# Shaping a minibinder for a DUF3830 family protein

The target, a DUF3830 family protein from Bacillota: MDTYILEFEKGGTFEVHFLEDQAPKTAAAFQKALPLEGGCLQARFSGDEFFFGAPVAVDDENRIPPYEGAIAFNCDPQWQAVCIYYGSTIESGGEYYNLFAEIRDNLEELHNVGLRIWKEGEEKVKFRKK

The starting binder, 69 residues long: MTLEEVEEEIEYLRRTARRQKREGDGSRRNKRLIRNALLFLADEYEDELEASGKISVEDVIREAEELVQ

Folding the sequences together gives this model.
């Protein structure tokens, strides 16, 4: 049984669940690309969201509204951003992104990580198979 | 976003970029994402930012473009 996690450099580890039914190609691409590392930045123009870049090339397959705990990928080659939603969401520019995974547990802790990234700045994250 | 929130977001991104430049830090991908976010905010809120006068839109665009050079 494979377990995937997001580990934040200042604390917080979250199990990631791929949406194999809704985004099978994206899930497979990320599983192949892991481990990944990035610097998380706030994106308040999308609401309670932070993002980091990942060198993954996929097309949209599940563009649906995000929710708390959702993980989406902005597939635009200029962005290639893994978007993590940790609370209230805003449709940035009327766009939804390619939702491919989610965090199901410890969402209150995830929310606190998001607030920390806003308060303290860029924070490194590791996305990996456990 | 309120204008105050836009101004805070821009300053957050500028501080991140300046720290990375000073320390020789930050990946090329991360700098591109900062640039993209700054350009989006400058474009989306140009009129409000110009009316406010607290942030020079021209300076924001210049700094963003310098990140990827």

The site on the target combines hydrophobic side chains (Leu41, Phe45, Phe51, Trp79 and Trp118), accessible backbone groups and the charges of Arg44 and Glu122. The binder's helix 1 meets target Gln42, Arg44 and the stretch from Ile117 to Glu122. Its helix 2 covers target Leu41, Phe45 and Phe51 and reaches Gly53 to Pro55 and Gln78 to Gln80.

Nothing here is measured in a lab: every structure and every effect on binding is a computed prediction. All mutations are in the binder. Each variant is built on and compared with the template, meaning the best design so far, which at first is the starting binder.

## Helix 2 and the surrounding positions

Is the variant with p.Arg29Met and p.Leu41Asn a stronger binder than the template? No, it is predicted to be about equivalent, and the template stays. Binder Met29 lies against target Gly53, Ala54 and Pro55 as arginine does, but without the hydrogen bond to Gln80. Binder Asn41 only grazes target Phe45, where leucine packs. Neither contact appears essential, and methionine plausibly stands in for arginine's long hydrocarbon stem.

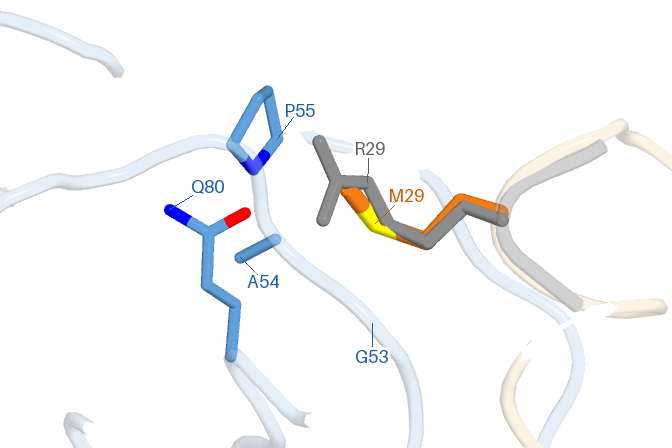
Close-up of p.Arg29Met, with the old side chain in gray, the new one in orange, and target Gly53, Ala54, Pro55 and Gln80 in blue. In every panel, a dashed line is a polar contact in that particular model; the discussion ignores those that don't recur across predictions.

Are p.Arg29Thr and p.Leu33His together good or bad for binding? Very bad, by prediction. The variant cannot be placed reliably on the target, so only the old contacts offer clues. Binder Leu33 sits against target Phe51 and Trp79, where a polar histidine may fit poorly, and threonine lacks the reach of binder Arg29. Either change could be responsible.

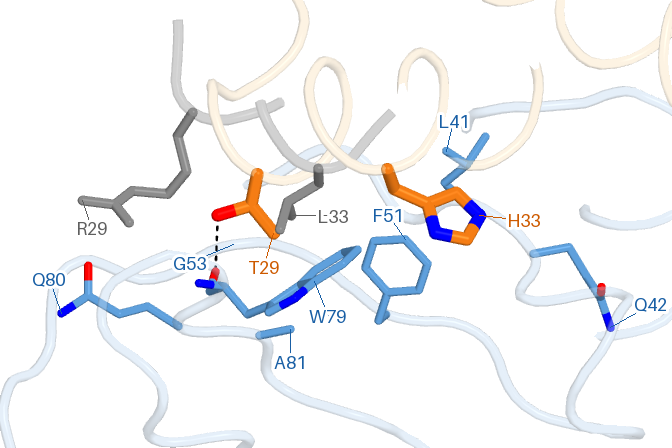
Mutations p.Leu33His and p.Arg29Thr, with target Phe51, Gly53, Trp79 and Gln80.

Briefly, what do p.Asn30Gly and p.Leu33Val do to binding? They severely impair predicted binding, and no convincing complex emerges. Glycine removes the side chain that hydrogen-bonds to target Glu122 and the Gly39 backbone, while valine reaches less far toward target Phe51 and Trp79. Both are also poor helix formers, which may unsettle helix 2.

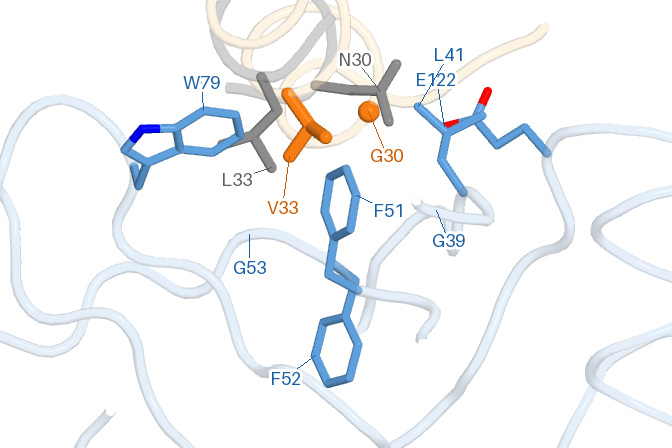
Mutations p.Leu33Val and p.Asn30Gly, with target Gly39, Phe51, Trp79 and Glu122.

How does the variant with p.Glu8Leu and p.Arg32Lys bind compared with the template? It is predicted to bind more weakly. Binder Leu8 keeps neither glutamate's salt bridge to target Arg44 nor its contact with Trp118. Binder Lys32 still rests on target Gln78 but lacks arginine's hydrogen bond to that residue's backbone. One or both polar losses may account for the decline.

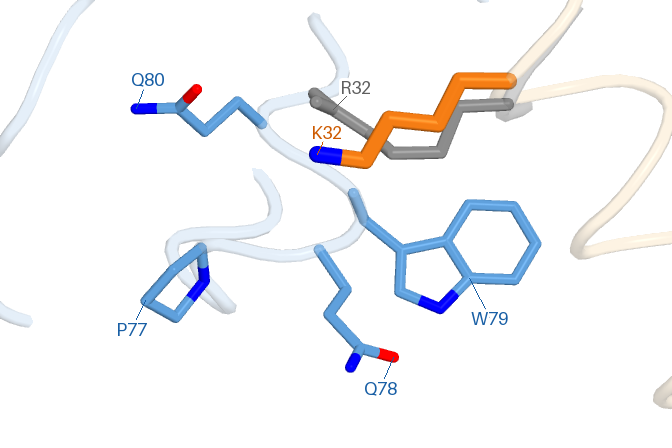
Mutation p.Arg32Lys beside target Pro77, Gln78, Trp79 and Gln80.

Would p.Arg32Pro with p.Leu33Ile be a step backward? Yes, predicted binding worsens greatly, leaving no dependable bound structure. Proline cannot reproduce arginine's hydrogen bond to target Gln78, and it tends to break helices. Isoleucine keeps leucine's size but branches nearer the backbone, which may alter the fit against target Phe51 and Trp79.

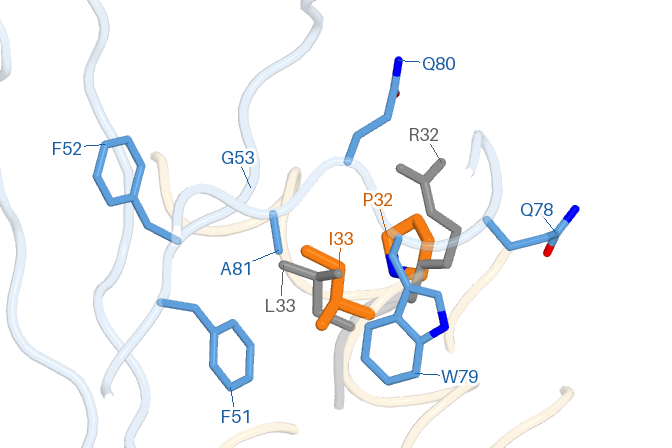
Mutations p.Leu33Ile and p.Arg32Pro, with target Phe51, Gln78 and Trp79.

Is the p.Arg29Glu variant a stronger binder than the template? No, it is predicted to be far weaker, and its position on the target is uncertain. Since methionine is tolerated here, losing the positive charge is an unlikely explanation. Glutamate, shorter and negatively charged, probably makes a poor cover for target Gly53, Ala54 and Pro55.

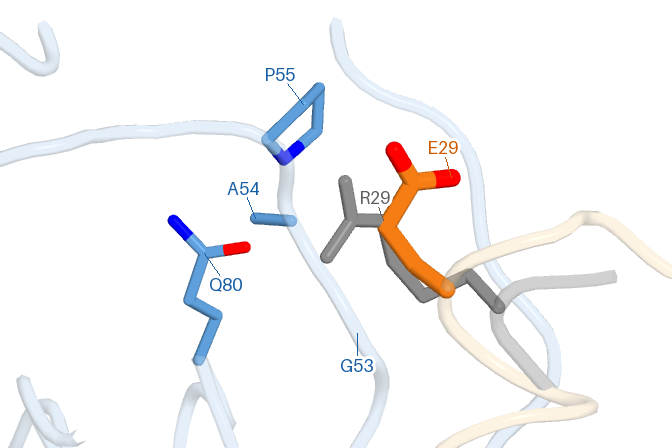
Mutation p.Arg29Glu beside target Gly53, Ala54, Pro55 and Gln80.

Is p.Leu33Phe with p.Ala37Thr good or bad for binding? Very bad in the prediction, which yields no trustworthy arrangement of the two proteins. Phenylalanine adds bulk where leucine meets target Phe51 and Trp79, and threonine adds a polar branch where alanine meets target Phe45. Crowding is plausible, but this pair cannot show where.

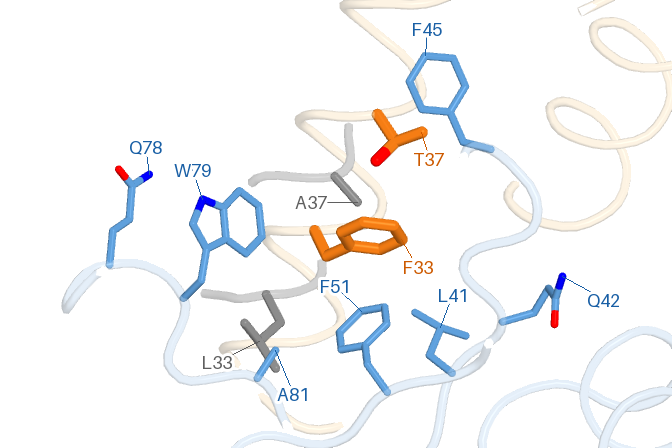
Mutations p.Leu33Phe and p.Ala37Thr, with target Phe45, Phe51 and Trp79.

In short, how do p.Ile34Val and p.Ala37Ile affect binding? They are predicted to impair it. Binder Val34 still touches target Leu41, and binder Ile37 extends beyond alanine's partner, target Phe45, to Phe51 and Trp79. Meanwhile, target Arg44 loses its salt bridges to binder Glu5 and Glu8 and gains one to binder Glu9. The new packing may shift how the binder sits, so added hydrophobic contact need not mean a better fit.

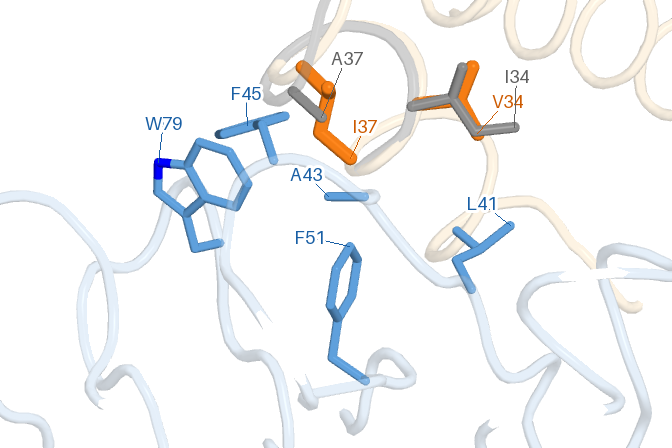
Mutations p.Ala37Ile and p.Ile34Val, with target Leu41, Phe45, Phe51 and Trp79.

Would p.Met1Tyr with p.Arg29Ile set this binder back? Yes, computed binding falls sharply, and the new contacts cannot be read with confidence. In the template, binder Met1 lies on target Arg44 and Phe45, and binder Arg29 runs along target Gly53 to Pro55. A rigid ring and a short branched chain may follow these surfaces less well than the flexible originals.

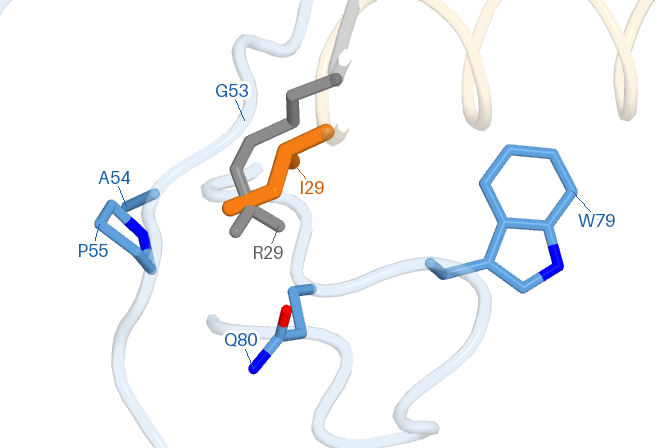
Mutation p.Arg29Ile beside target Gly53, Ala54, Pro55 and Gln80.

Do p.Asp25Tyr and p.Arg29Tyr make a stronger binder than the template? No, a much weaker one is predicted, with no reliable placement. Binder Asp25, in a loop, only brushes target Lys124. Suspicion therefore leans toward binder position 29, where a broad ring may not suit target Gly53 to Pro55, although an effect on the loop is also possible.

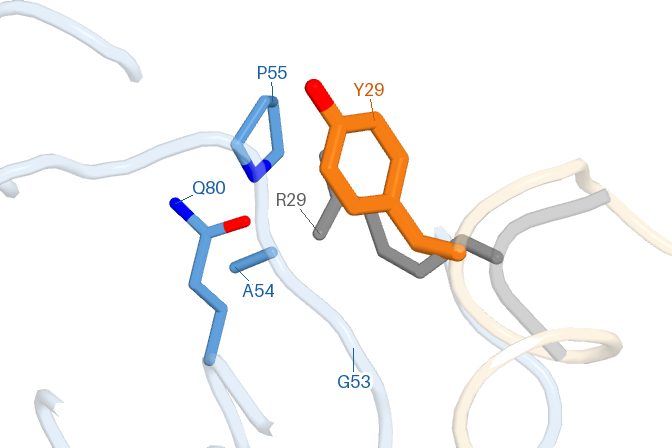
Mutation p.Arg29Tyr beside target Gly53, Ala54, Pro55 and Gln80.

## Aromatic contacts across both helices

Are p.Tyr12Asp and p.Phe40Ala good or bad for binding? They are predicted to be very bad, and no credible complex results. Binder Tyr12 hydrogen-bonds to the backbone of target Gln42 and Ile117 and nestles against Gln42, Trp118 and Gly121. Binder Phe40 covers target Phe45. Replacing both rings with small side chains probably strips contact from both helices.

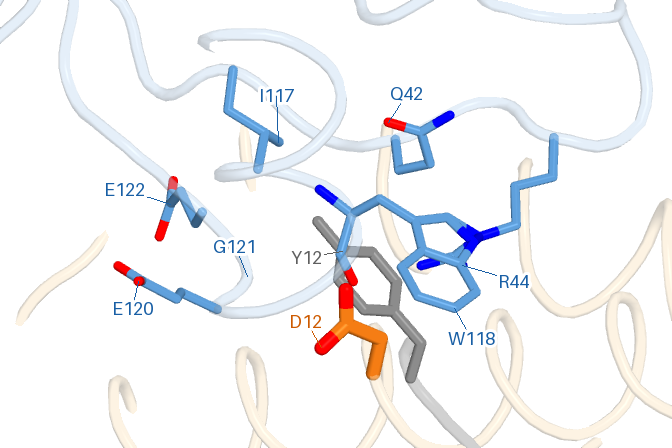
Mutation p.Tyr12Asp, with target Gln42, Ile117, Trp118 and Gly121.

Briefly, what does p.Leu33Phe alone do to binding? It greatly impairs modelled binding, again without a dependable structure, so it needs no help from p.Ala37Thr to do harm. Leucine and phenylalanine are both hydrophobic, which suggests that the space beside target Phe51 and Trp79 selects for size and shape.

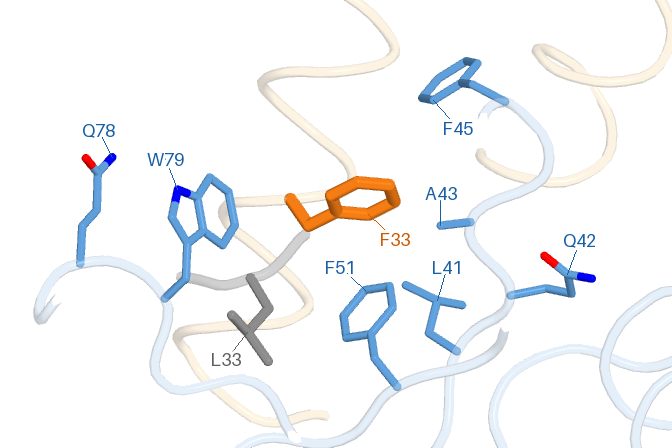
Mutation p.Leu33Phe, with target Leu41, Phe45, Phe51 and Trp79.

How does the variant with p.Tyr12Phe and p.Arg32Ser compare with the template? It is expected to bind far more weakly, and where it would sit is unclear. Phenylalanine lacks the hydroxyl that bonds to target Gln42 and Ile117, and serine is probably too short to reach target Gln78. Both mutations threaten hydrogen bonds to the target's backbone, so this pair cannot assign the blame.

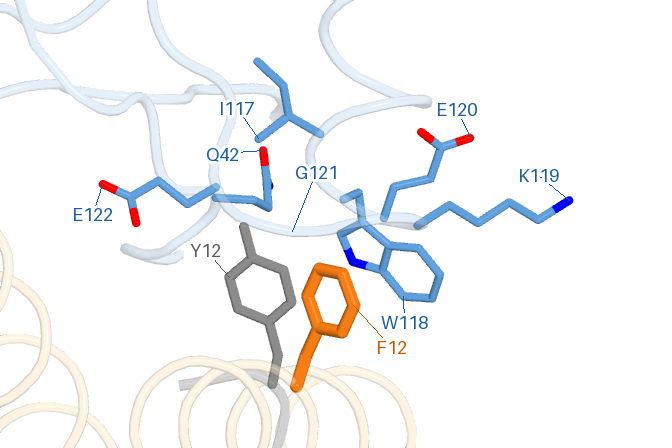
Mutation p.Tyr12Phe, with target Gln42, Ile117, Trp118 and Gly121.

## Helix 1 and the surface around target Gln42 and Glu122

Would p.Glu9Gln with p.Thr16Ile be a step backward? No, it is a predicted step forward, and this variant replaces the starting binder as the template. Binder Gln9 keeps glutamate's contacts with target Arg44 and Trp118, adds Ala43 and hydrogen-bonds to the Gln42 backbone. Unlike a carboxylate, its amide can donate such a bond. Binder Ile16 settles against target Gly121, whereas threonine hardly reaches the target. Either gain may outweigh the lost salt bridge between binder Glu5 and target Arg44.

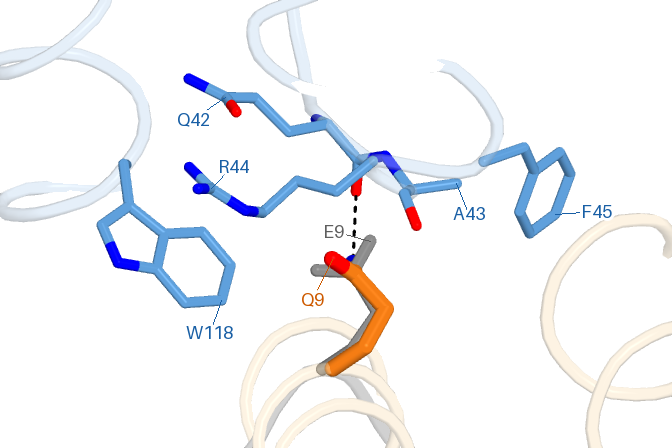
Mutation p.Glu9Gln, with target Gln42, Ala43, Arg44 and Trp118.

Is the p.Gln20His variant a stronger binder than this template? Yes, it is predicted to be stronger, and the mutation is carried forward. Histidine hydrogen-bonds to target Glu122 just as glutamine does, so the local contacts do not explain the gain. Elsewhere, binder Gln9 trades its packing on target Ala43 and Trp118 for Phe45 and adds a hydrogen bond to the Arg44 backbone.

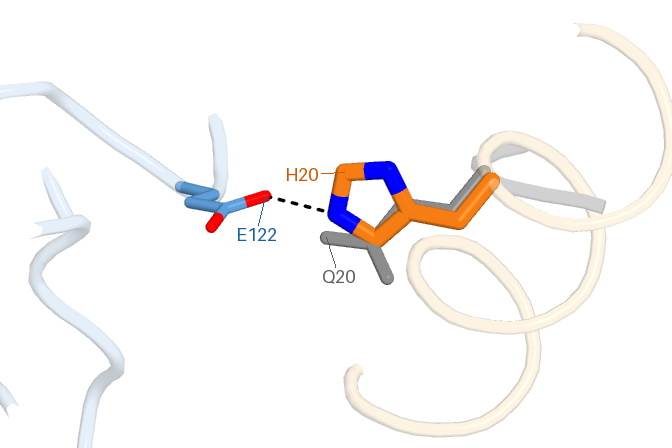
Mutation p.Gln20His beside target Glu122.

Is p.Leu13Phe with p.Asn30Thr good or bad for binding? Good, by prediction, and both join the template. Binder Leu13 has no lasting contact with the target, but phenylalanine reaches target Leu41, Phe45 and Phe51. Binder Thr30 gives up asparagine's hydrogen bonds to target Gly39 and Glu122. Nearby, binder Leu33 gains target Phe52, and binder Arg32 loses its bond to target Gln78. The new hydrophobic packing may more than repay the polar losses, though neither mutation is tested alone.

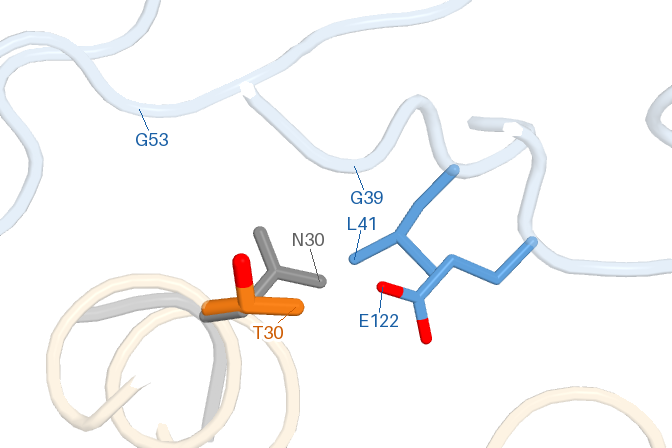
Mutation p.Asn30Thr, with target Gly39, Leu41, Gly53 and Glu122.

In short, how does p.Tyr12Phe by itself affect binding? It impairs predicted binding severely and is not kept. The ring now touches target Arg44 and Gly121, but the hydrogen bonds to the Gln42 and Ile117 backbone are gone. Binder Glu5 and Glu8 also lose salt bridges to target Arg44. Since only a hydroxyl is removed, that group probably helps hold helix 1 in position.

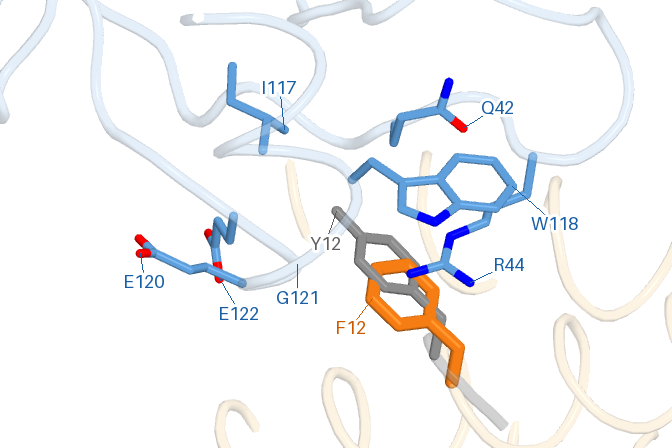
Mutation p.Tyr12Phe, with target Gln42, Arg44, Ile117 and Gly121.

## Helix 2 over target Phe45

How does the variant with p.Ala37Val and p.Phe40Met bind compared with the template? It is predicted to bind about as well, so the template stays. Both new side chains keep contact with target Phe45 and add Trp79, while binder Leu33 loses target Phe52 and binder Met1 loses target Arg44. This patch seems to accept modest hydrophobic exchanges without rewarding them.

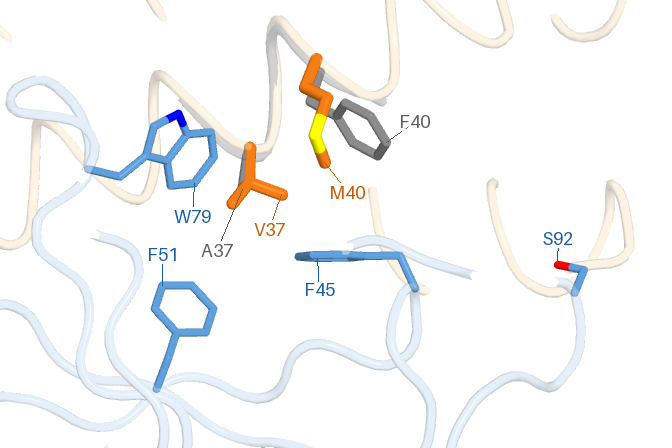
Mutations p.Ala37Val and p.Phe40Met, with target Phe45, Phe51, Trp79 and Ser92.

## The whole interface

The best design overall carries p.Glu9Gln, p.Leu13Phe, p.Thr16Ile, p.Gln20His and p.Asn30Thr. It is predicted to bind far better than the starting binder, and its interface is modelled with confidence.

Its sequence: MTLEEVEEQIEYFRRIARRHKREGDGSRRTKRLIRNALLFLADEYEDELEASGKISVEDVIREAEELVQ

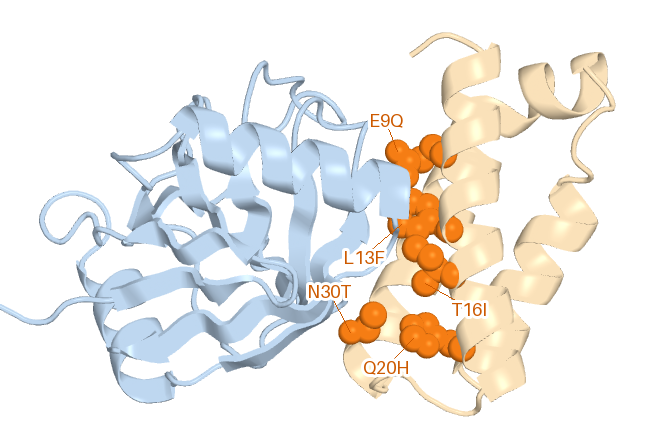
The final complex, with the target in pale blue, the binder in pale orange and the side chains that differ from the start as orange spheres.

On binder helix 1, the predictions favor tyrosine at position 12, with its hydroxyl bonded to the backbone of target Gln42 and Ile117, and histidine at 20, facing target Glu122. They also favor an amide at binder position 9, a hydrophobic side chain at 16, and an aromatic ring at 13 against target Leu41, Phe45 and Phe51, though each of these comes from a paired change. Binder Glu5 and Glu8 complement the charge of target Arg44, as binder Arg19 does for target Glu122.

On binder helix 2, the predictions favor leucine at 33, against target Phe51 and Trp79, and a long, flexible side chain such as arginine or methionine at 29. Over target Phe45, they accept a small hydrophobic residue at binder position 37 and a larger one at 40. The hydrogen bonds from binder positions 30 and 32 appear dispensable, at least with Phe13 present.

The clearest things to avoid in the binder, by prediction, are removing the Tyr12 hydroxyl and placing glutamate at 29 or phenylalanine at 33. Paired mutations give less certain warnings against branched or aromatic residues at 29, other replacements for Leu33, isoleucine at 37, losing Glu8, and glycine or proline within helix 2.